Nanobody designs against nucleoid-associated protein A9Q86_08975 from Flavobacteriales

Target sequence (possibly one domain of the protein): MFGDMMGMMGKLKETQKKVEATKERLHNVLIDMNSHDEKVKVTITANRTLKSITIDDELLQDKDMLEDYLILTINKAIARATTVHETEVSAVAKEGMPNIPGMDMFK

Starting nanobody (numbered sequentially, as is the target): QVQLAESGGGLVQPGGSLRLSCSASGGIFEKLMMGWYRQAPGKQRELVASIFGPGGRFTNYADSVKGRFTISRDNVEKRVYLEMNNLKPEDTAVYYCNAFRRADEYWGQGTQVTVSS

The predicted pose of the binder on its target:
Amino acid sequence: MFGDMMGMMGKLKETQKKVEATKERLHNVLIDMNSHDEKVKVTITANRTLKSITIDDELLQDKDMLEDYLILTINKAIARATTVHETEVSAVAKEGMPNIPGMDMFK
Amino acid sequence: QVQLAESGGGLVQPGGSLRLSCSASGGIFEKLMMGWYRQAPGKQRELVASIFGPGGRFTNYADSVKGRFTISRDNVEKRVYLEMNNLKPEDTAVYYCNAFRRADEYWGQGTQVTVSS
Repeated sequence: MFGDMMGMMGKLKETQKKVEATKERLHNVLIDMNSHDEKVKVTITANRTLKSITIDDELLQDKDMLEDYLILTINKAIARATTVHETEVSAVAKEGMPNIPGMDMFK
Repeated sequence: QVQLAESGGGLVQPGGSLRLSCSASGGIFEKLMMGWYRQAPGKQRELVASIFGPGGRFTNYADSVKGRFTISRDNVEKRVYLEMNNLKPEDTAVYYCNAFRRADEYWGQGTQVTVSS
């Protein structure tokens, strides 16, 4: 019993370090998201940092149109980046501690 | 709260024509960015046509439908139309009306278009 608890604490610490390393790596994972007609193109990291926005000149003729395209496209980029981030972190957590009761709650 | 309803789908022979209609209620219709998407069995949903800007002056079409399909908007009746001419079997799909404004995106329930001899 005592040795099992110390072994589990060691695995938890290793898993925490792997999770931190994964989050650091995710700064370099790029995700492209475009509006459906490609008039707005967004690149974001898996840690949800915007890297670039490209806007078709046609959108510059109407402020409301530009704002709607940006809001929709950026929010979709954030959602995809969030999914990638959660998937990568969860996979590393499960790999390090596969037999912990309740681990399925992270799905 | 915007609600969208499609109509006008059906069965048509190759070379035939259909007119899809999408009614929108709620919100400020003139400010909605609107379009038509379609999804064939086993394929991803794809943009067919979109209409936006003052008086619907900006339109966009998928390459596969250019010259055959026309999108238009009636701000008085609060409707968007898709005129589909020279229909082909590959146009068979469920057609969805879409609208967005700011952070909000809306979808209709879809209308089936089947092009078969």

The structures and binding effects described here may be plausible, but all are computed predictions, and none has been measured.

Design 1. The swap is M33Q, in CDR1 of the starting nanobody, where M33 rests against the target's M65 and Y69. Introduce it and the prediction is an improvement in binding. Q33 keeps M65, gives up Y69, and now both touches and hydrogen-bonds to the target's D68. Elsewhere, binder F100 loses contact with target H36, and binder R101 fits less snugly against D68 but keeps their salt bridge. The gain probably comes from the glutamine amide, which can donate a hydrogen bond to a carboxylate as methionine cannot. This becomes the working design.

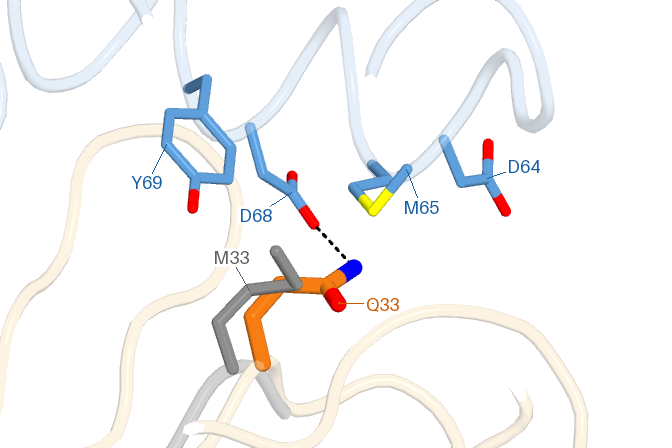
M33Q with target residues D64, M65, D68 and Y69; in the close-ups the old side chain is gray, the new one orange and the target's residues blue. Dashes in these pictures mark polar contacts in a single prediction; the description keeps to bonds found in a majority of the models.

Design 2. R101K changes a CDR3 arginine that forms a salt bridge with the target's D68. As a variant of the working design, it is predicted to be a far weaker binder. It cannot be placed on the target with any certainty, so there are no new contacts to read. Lysine keeps the positive charge, which suggests that arginine's reach or its flat, hydrogen-bonding guanidinium group also matters. R101 stays.

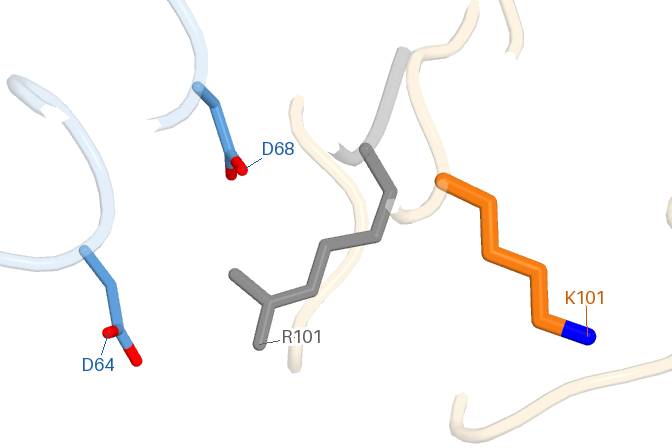
R101K overlaid on the working design's pose, with target residues D64 and D68.

Design 3. G56D puts an acidic side chain on a CDR2 glycine that has no lasting contact with the target. Judged against the working design, it confers essentially no change in predicted binding. D56 finds no consistent partner either, so the position probably lies too far from the target for the charge to count. The swap is not kept.

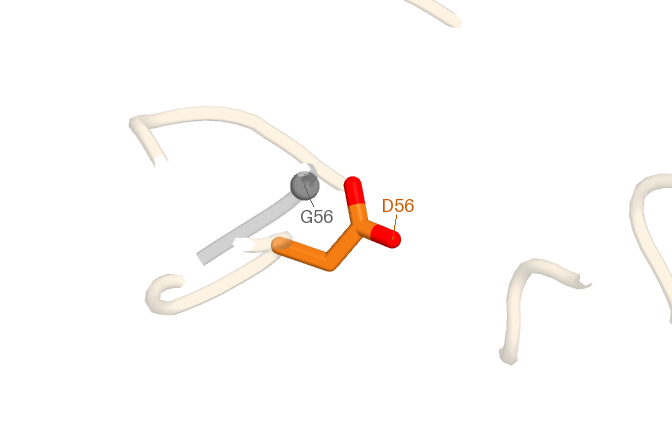
G56D, with no target residue near enough to be drawn.

Design 4. P54N replaces a CDR2 proline that lies against D62, in a loop of the target. Under this swap, predicted affinity holds roughly steady. N54 makes a backbone hydrogen bond to D62, which may simply make up for the proline's lost contact and rigidity. The working design keeps P54.

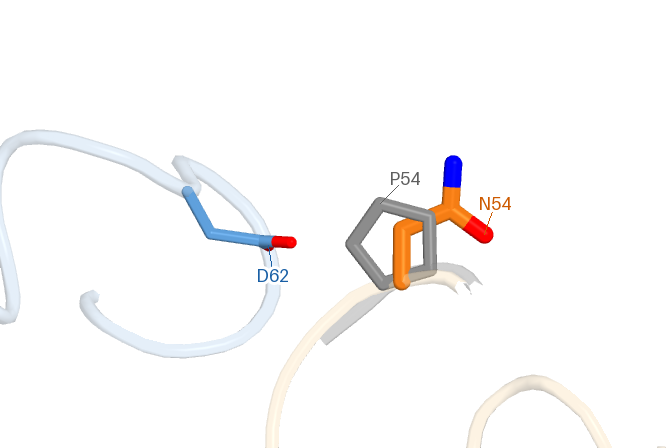
P54N beside target residue D62.

Design 5. F100Y adds a hydroxyl to a CDR3 ring that sits against D68, Y69 and L72 on a target helix. Introduce it and what you get is a steep decline in predicted binding. No reliable binding arrangement emerges. One possible reason is that the site fits phenylalanine closely and has neither room nor a partner for an extra polar group. F100 stays.

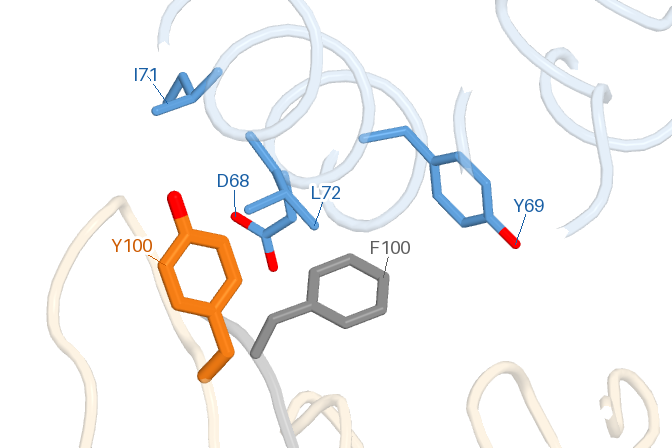
F100Y with target residues D68, Y69, I71 and L72.

Design 6. R101H returns to the CDR3 arginine paired with the target's D68. This variant of the working design is expected to be a much weaker binder, and its position on the target is unresolved. Histidine is shorter and mostly uncharged at neutral pH, so it is unlikely to sustain the salt bridge. The swap is dropped.

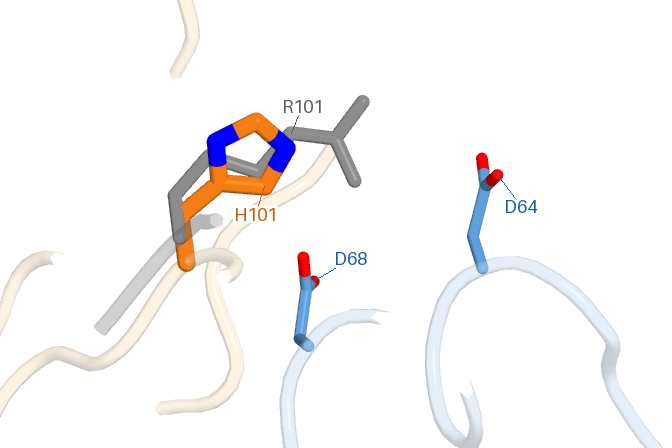
R101H superimposed on the working design's pose, with target residues D64 and D68.

Design 7. F58L exchanges a CDR2 ring that touches the target's Q61 and M65 for a smaller, branched side chain. Judged against the working design, it confers diminished binding in the prediction. L58 still meets M65 and picks up the target's K39 and E58, but it loses Q61. The new neighbors apparently do not compensate for the broad aromatic face, so F58 is retained.

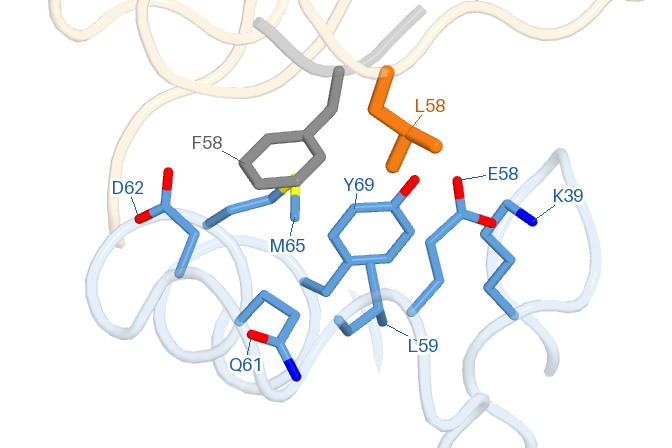
F58L among target residues K39, E58, L59, Q61, D62, M65 and Y69.

Design 8. R101F puts an aromatic ring in place of the CDR3 arginine that bridges to the target's D68. Under this swap, computed affinity goes down sharply, and no dependable model of the complex results. Phenylalanine is large and flat but offers a carboxylate neither charge nor hydrogen bonds, so bulk alone seems to be no substitute. The arginine remains.

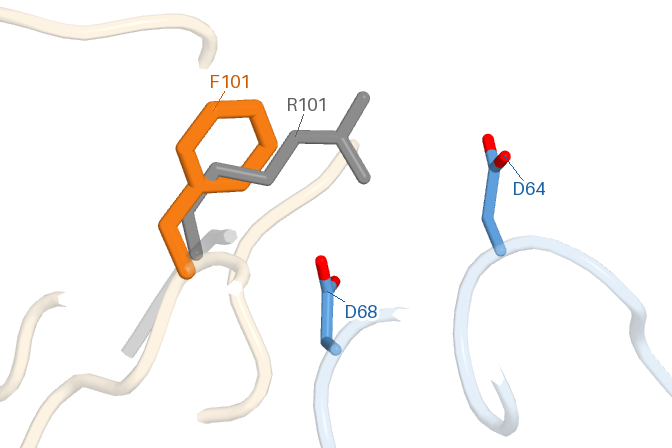
R101F laid over the working design's pose, with target residues D64 and D68.

Design 9. E105T shortens and neutralizes a CDR3 glutamate that leans on the target's L72 and forms a salt bridge with its K76. Introduce it and the predicted result is a large decline in binding. Where the variant would sit is uncertain. Threonine cannot form the salt bridge and may be too short to reach L72, and either loss could be responsible. E105 is kept.

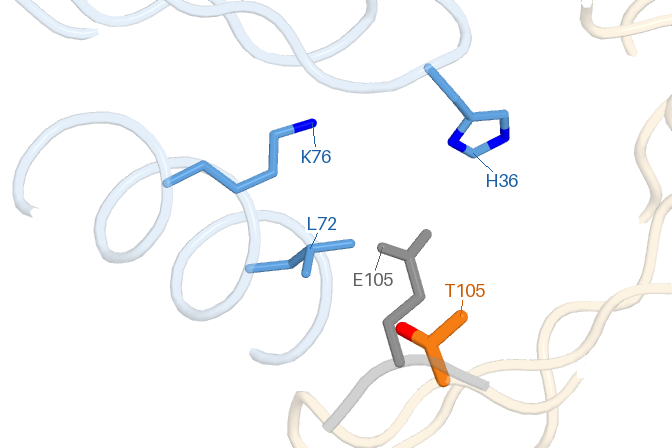
E105T with target residues H36, L72 and K76.

Design 10. R101P places proline in CDR3, at the arginine that pairs with the target's D68. As a variant of the working design, it is modelled as a far weaker binder, with no trustworthy placement on the target. Proline removes the charged group and may also bend the loop. Since lysine, histidine and phenylalanine fare badly too, the missing guanidinium is the simplest shared explanation. R101 stays.

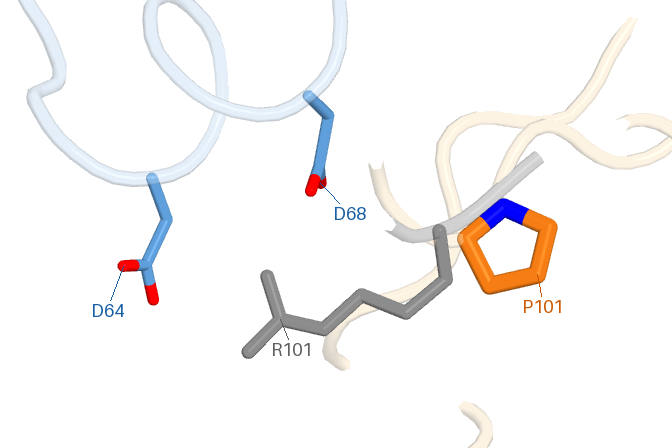
R101P overlaid on the working design's pose, with target residues D64 and D68.

Design 11. F100L trades the CDR3 ring lying against the target's D68, Y69 and L72 for an aliphatic side chain. Judged against the working design, it confers greatly diminished predicted binding. The model does not settle on a bound arrangement. Leucine is also hydrophobic, so the site probably depends on the size and flatness of the ring as well. The swap is discarded.

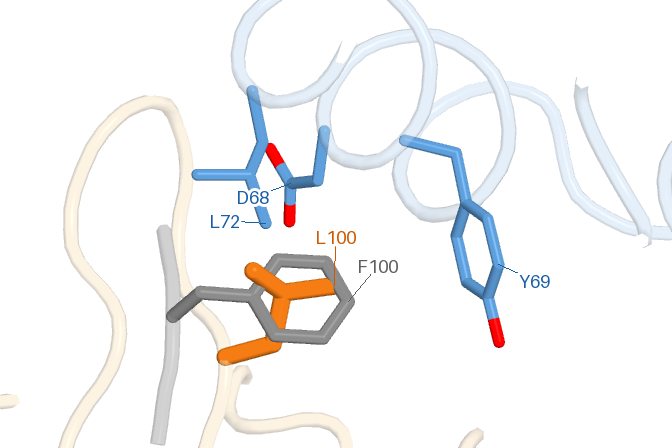
F100L with target residues D68, Y69 and L72.

Design 12. Q33L replaces the CDR1 glutamine that touches the target's M65 and D68 and hydrogen-bonds to the latter. Under this swap, predicted affinity goes down a long way, and the complex cannot be modelled with confidence. Leucine has no side-chain donor for D68. That is probably only part of the reason, because the starting methionine lacks one too and still yields a defined interface, so leucine's branched shape may also fit poorly. Q33 is retained.

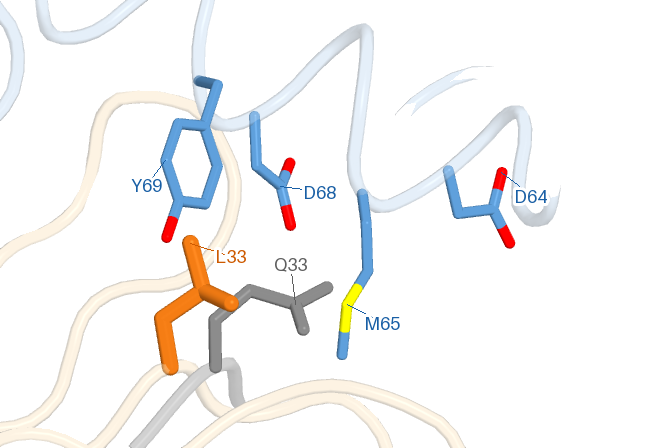
Q33L with target residues D64, M65, D68 and Y69.

Design 13. R102Y changes a CDR3 arginine that forms salt bridges with the target's D64, E67 and D68. That arginine also lies against E67 and I71 and makes a backbone hydrogen bond to D68. Introduce the tyrosine and what you get is a major decline in computed binding. No credible bound structure is found. A neutral ring cannot balance this cluster of carboxylates, which likely accounts for the loss. R102 stays.

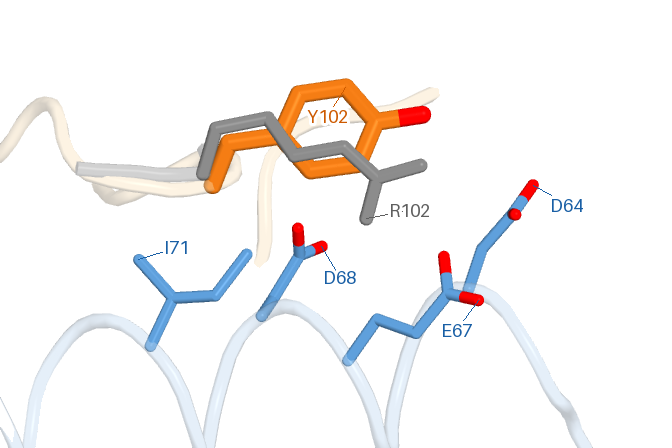
R102Y with target residues D64, E67, D68 and I71.

Design 14. F100K puts a flexible, positive side chain where the CDR3 phenylalanine meets the target's D68, Y69 and L72. This variant of the working design is predicted to bind far more weakly, and its placement is unreliable. Lysine could in principle pair with D68, but it has no ring to set against Y69 and L72. Taken with the tyrosine and leucine results, this points to a site that favors a plain, nonpolar ring. F100 remains.

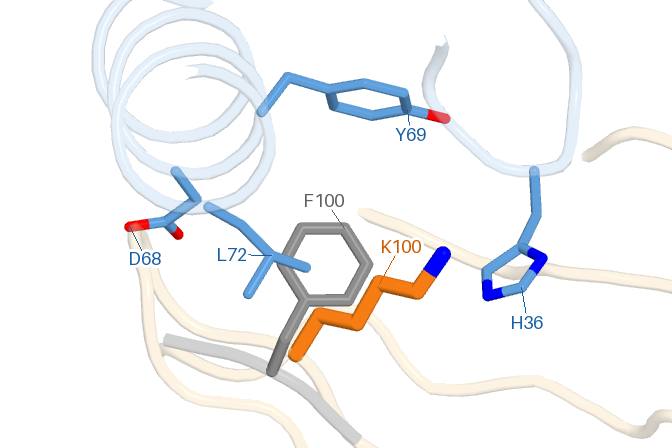
F100K superimposed on the working design's pose, with target residues H36, D68, Y69 and L72.

Design 15. P54K puts lysine in place of the CDR2 proline that rests on the target's D62. Judged against the working design, it confers improved predicted binding. K54 makes a backbone hydrogen bond to D62, and the binder's framework residue W107 gains a contact with target H36. Asparagine makes the same kind of bond without any benefit, so that bond alone does not explain the result. The positive charge may suit this acidic stretch of the target, although no salt bridge appears. The working design now carries M33Q and P54K.

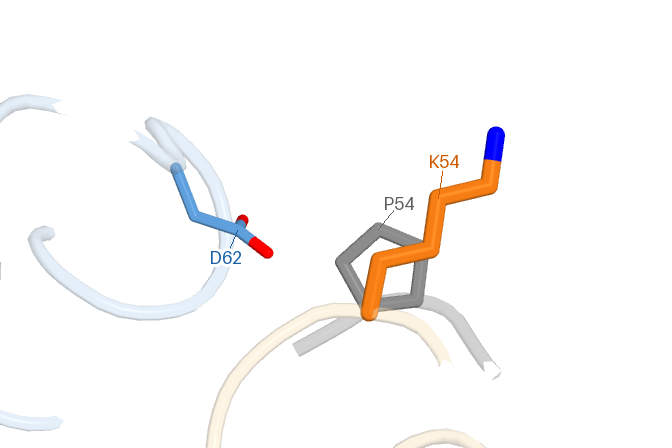
P54K beside target residue D62.

Design 16. F58V shrinks the CDR2 phenylalanine, which in the current working design touches the target's E58, Q61 and M65. Under this swap, modelled affinity goes down. V58 keeps E58 and M65 but, like leucine, misses Q61. Binder F52 also loses the target's K39 and L59, and binder W107 loses target H36. The ring therefore seems to cover surface that smaller side chains cannot, and it may help seat other parts of the binder. F58 is kept.

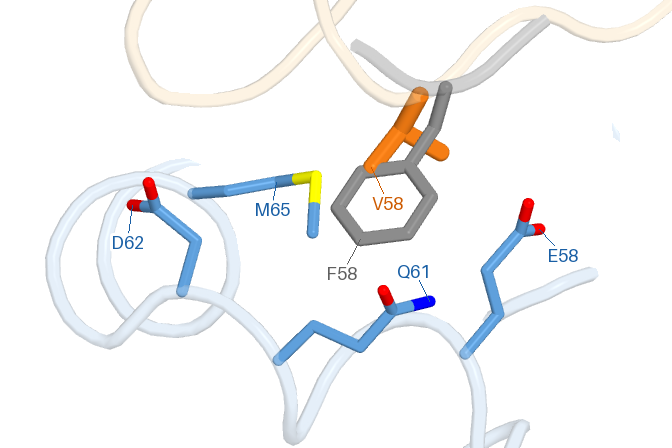
F58V with target residues E58, Q61, D62 and M65.

Design 17. F52R replaces a CDR2 ring that contacts the target's K39, E58, L59 and M65 with a long, positive side chain. Introduce it and the prediction is an improvement in binding. R52 still lies against K39 and M65 but leaves L59. It forms a salt bridge with target E58, and it both touches and hydrogen-bonds to Y69. These polar links appear to outweigh the cost of bringing a positive charge close to K39. F52R joins the working design.

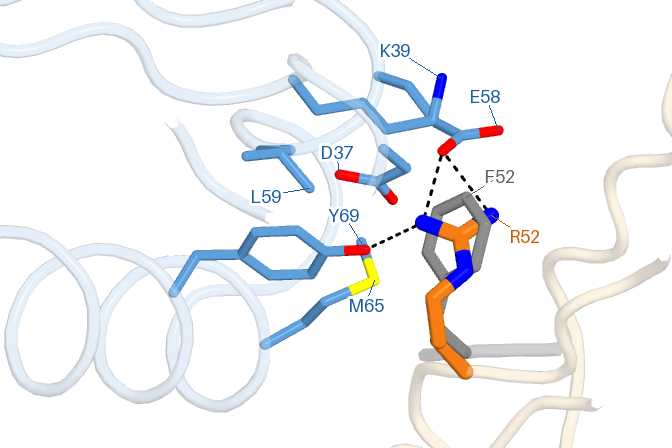
F52R among target residues D37, K39, E58, L59, M65 and Y69.

Design 18. Q33M restores the original CDR1 methionine, removing the glutamine that touches the target's M65 and D68 and hydrogen-bonds to D68. As a variant of the working design, it is predicted to be a weaker binder. M33 touches the same residues but makes no hydrogen bond, which supports the inference that this bond is the source of glutamine's advantage. Q33 stays.

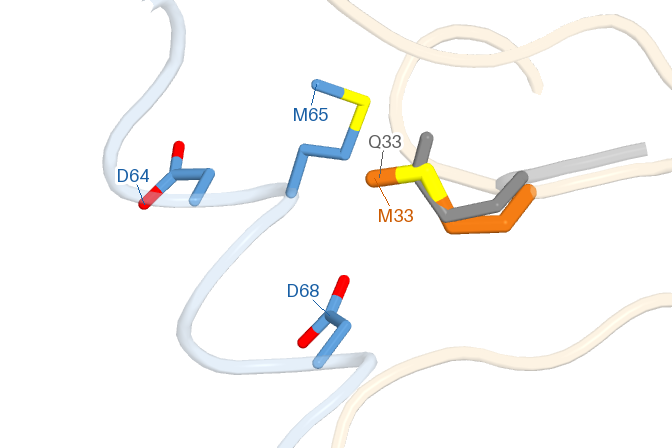
Q33M with target residues D64, M65 and D68.

The best design overall is design 17, which carries M33Q, F52R and P54K. It is predicted to bind far better than the starting nanobody, though confidence in its modelled interface is only moderate.

Final nanobody: QVQLAESGGGLVQPGGSLRLSCSASGGIFEKLQMGWYRQAPGKQRELVASIRGKGGRFTNYADSVKGRFTISRDNVEKRVYLEMNNLKPEDTAVYYCNAFRRADEYWGQGTQVTVSS

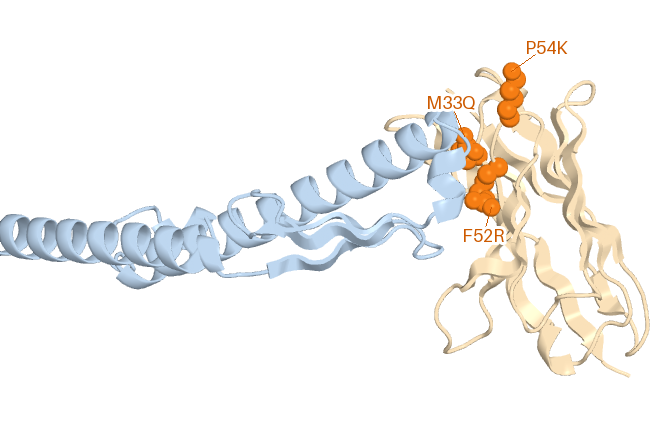
The whole final complex, with the target pale blue, the binder pale orange and the side chains that differ from the start shown as orange spheres.

Against this target, the predictions favor positive and hydrogen-bonding side chains facing the acidic helix that carries D64, E67 and D68. On the binder, that means arginine at 101 and 102 and glutamine at 33. Next to them, F100 supplies a nonpolar ring for the target's Y69 and L72, and E105 supplies a negative charge for its K76. In CDR2, the predictions favor arginine at 52 to reach the target's E58 and Y69, lysine at 54 near D62, and phenylalanine at 58 over Q61 and M65. Binder residues K31, Y37, L47, R57 and W107 also touch the target in the final model, but they are never swapped, so their preferences are unknown.

The predictions argue most strongly against disturbing CDR3, where every swap tried is very costly, even conservative ones such as R101K and F100Y. They also disfavor nonpolar side chains at binder position 33 and smaller aliphatic ones at 58, while aspartate at 56 and asparagine at 54 offer no clear gain.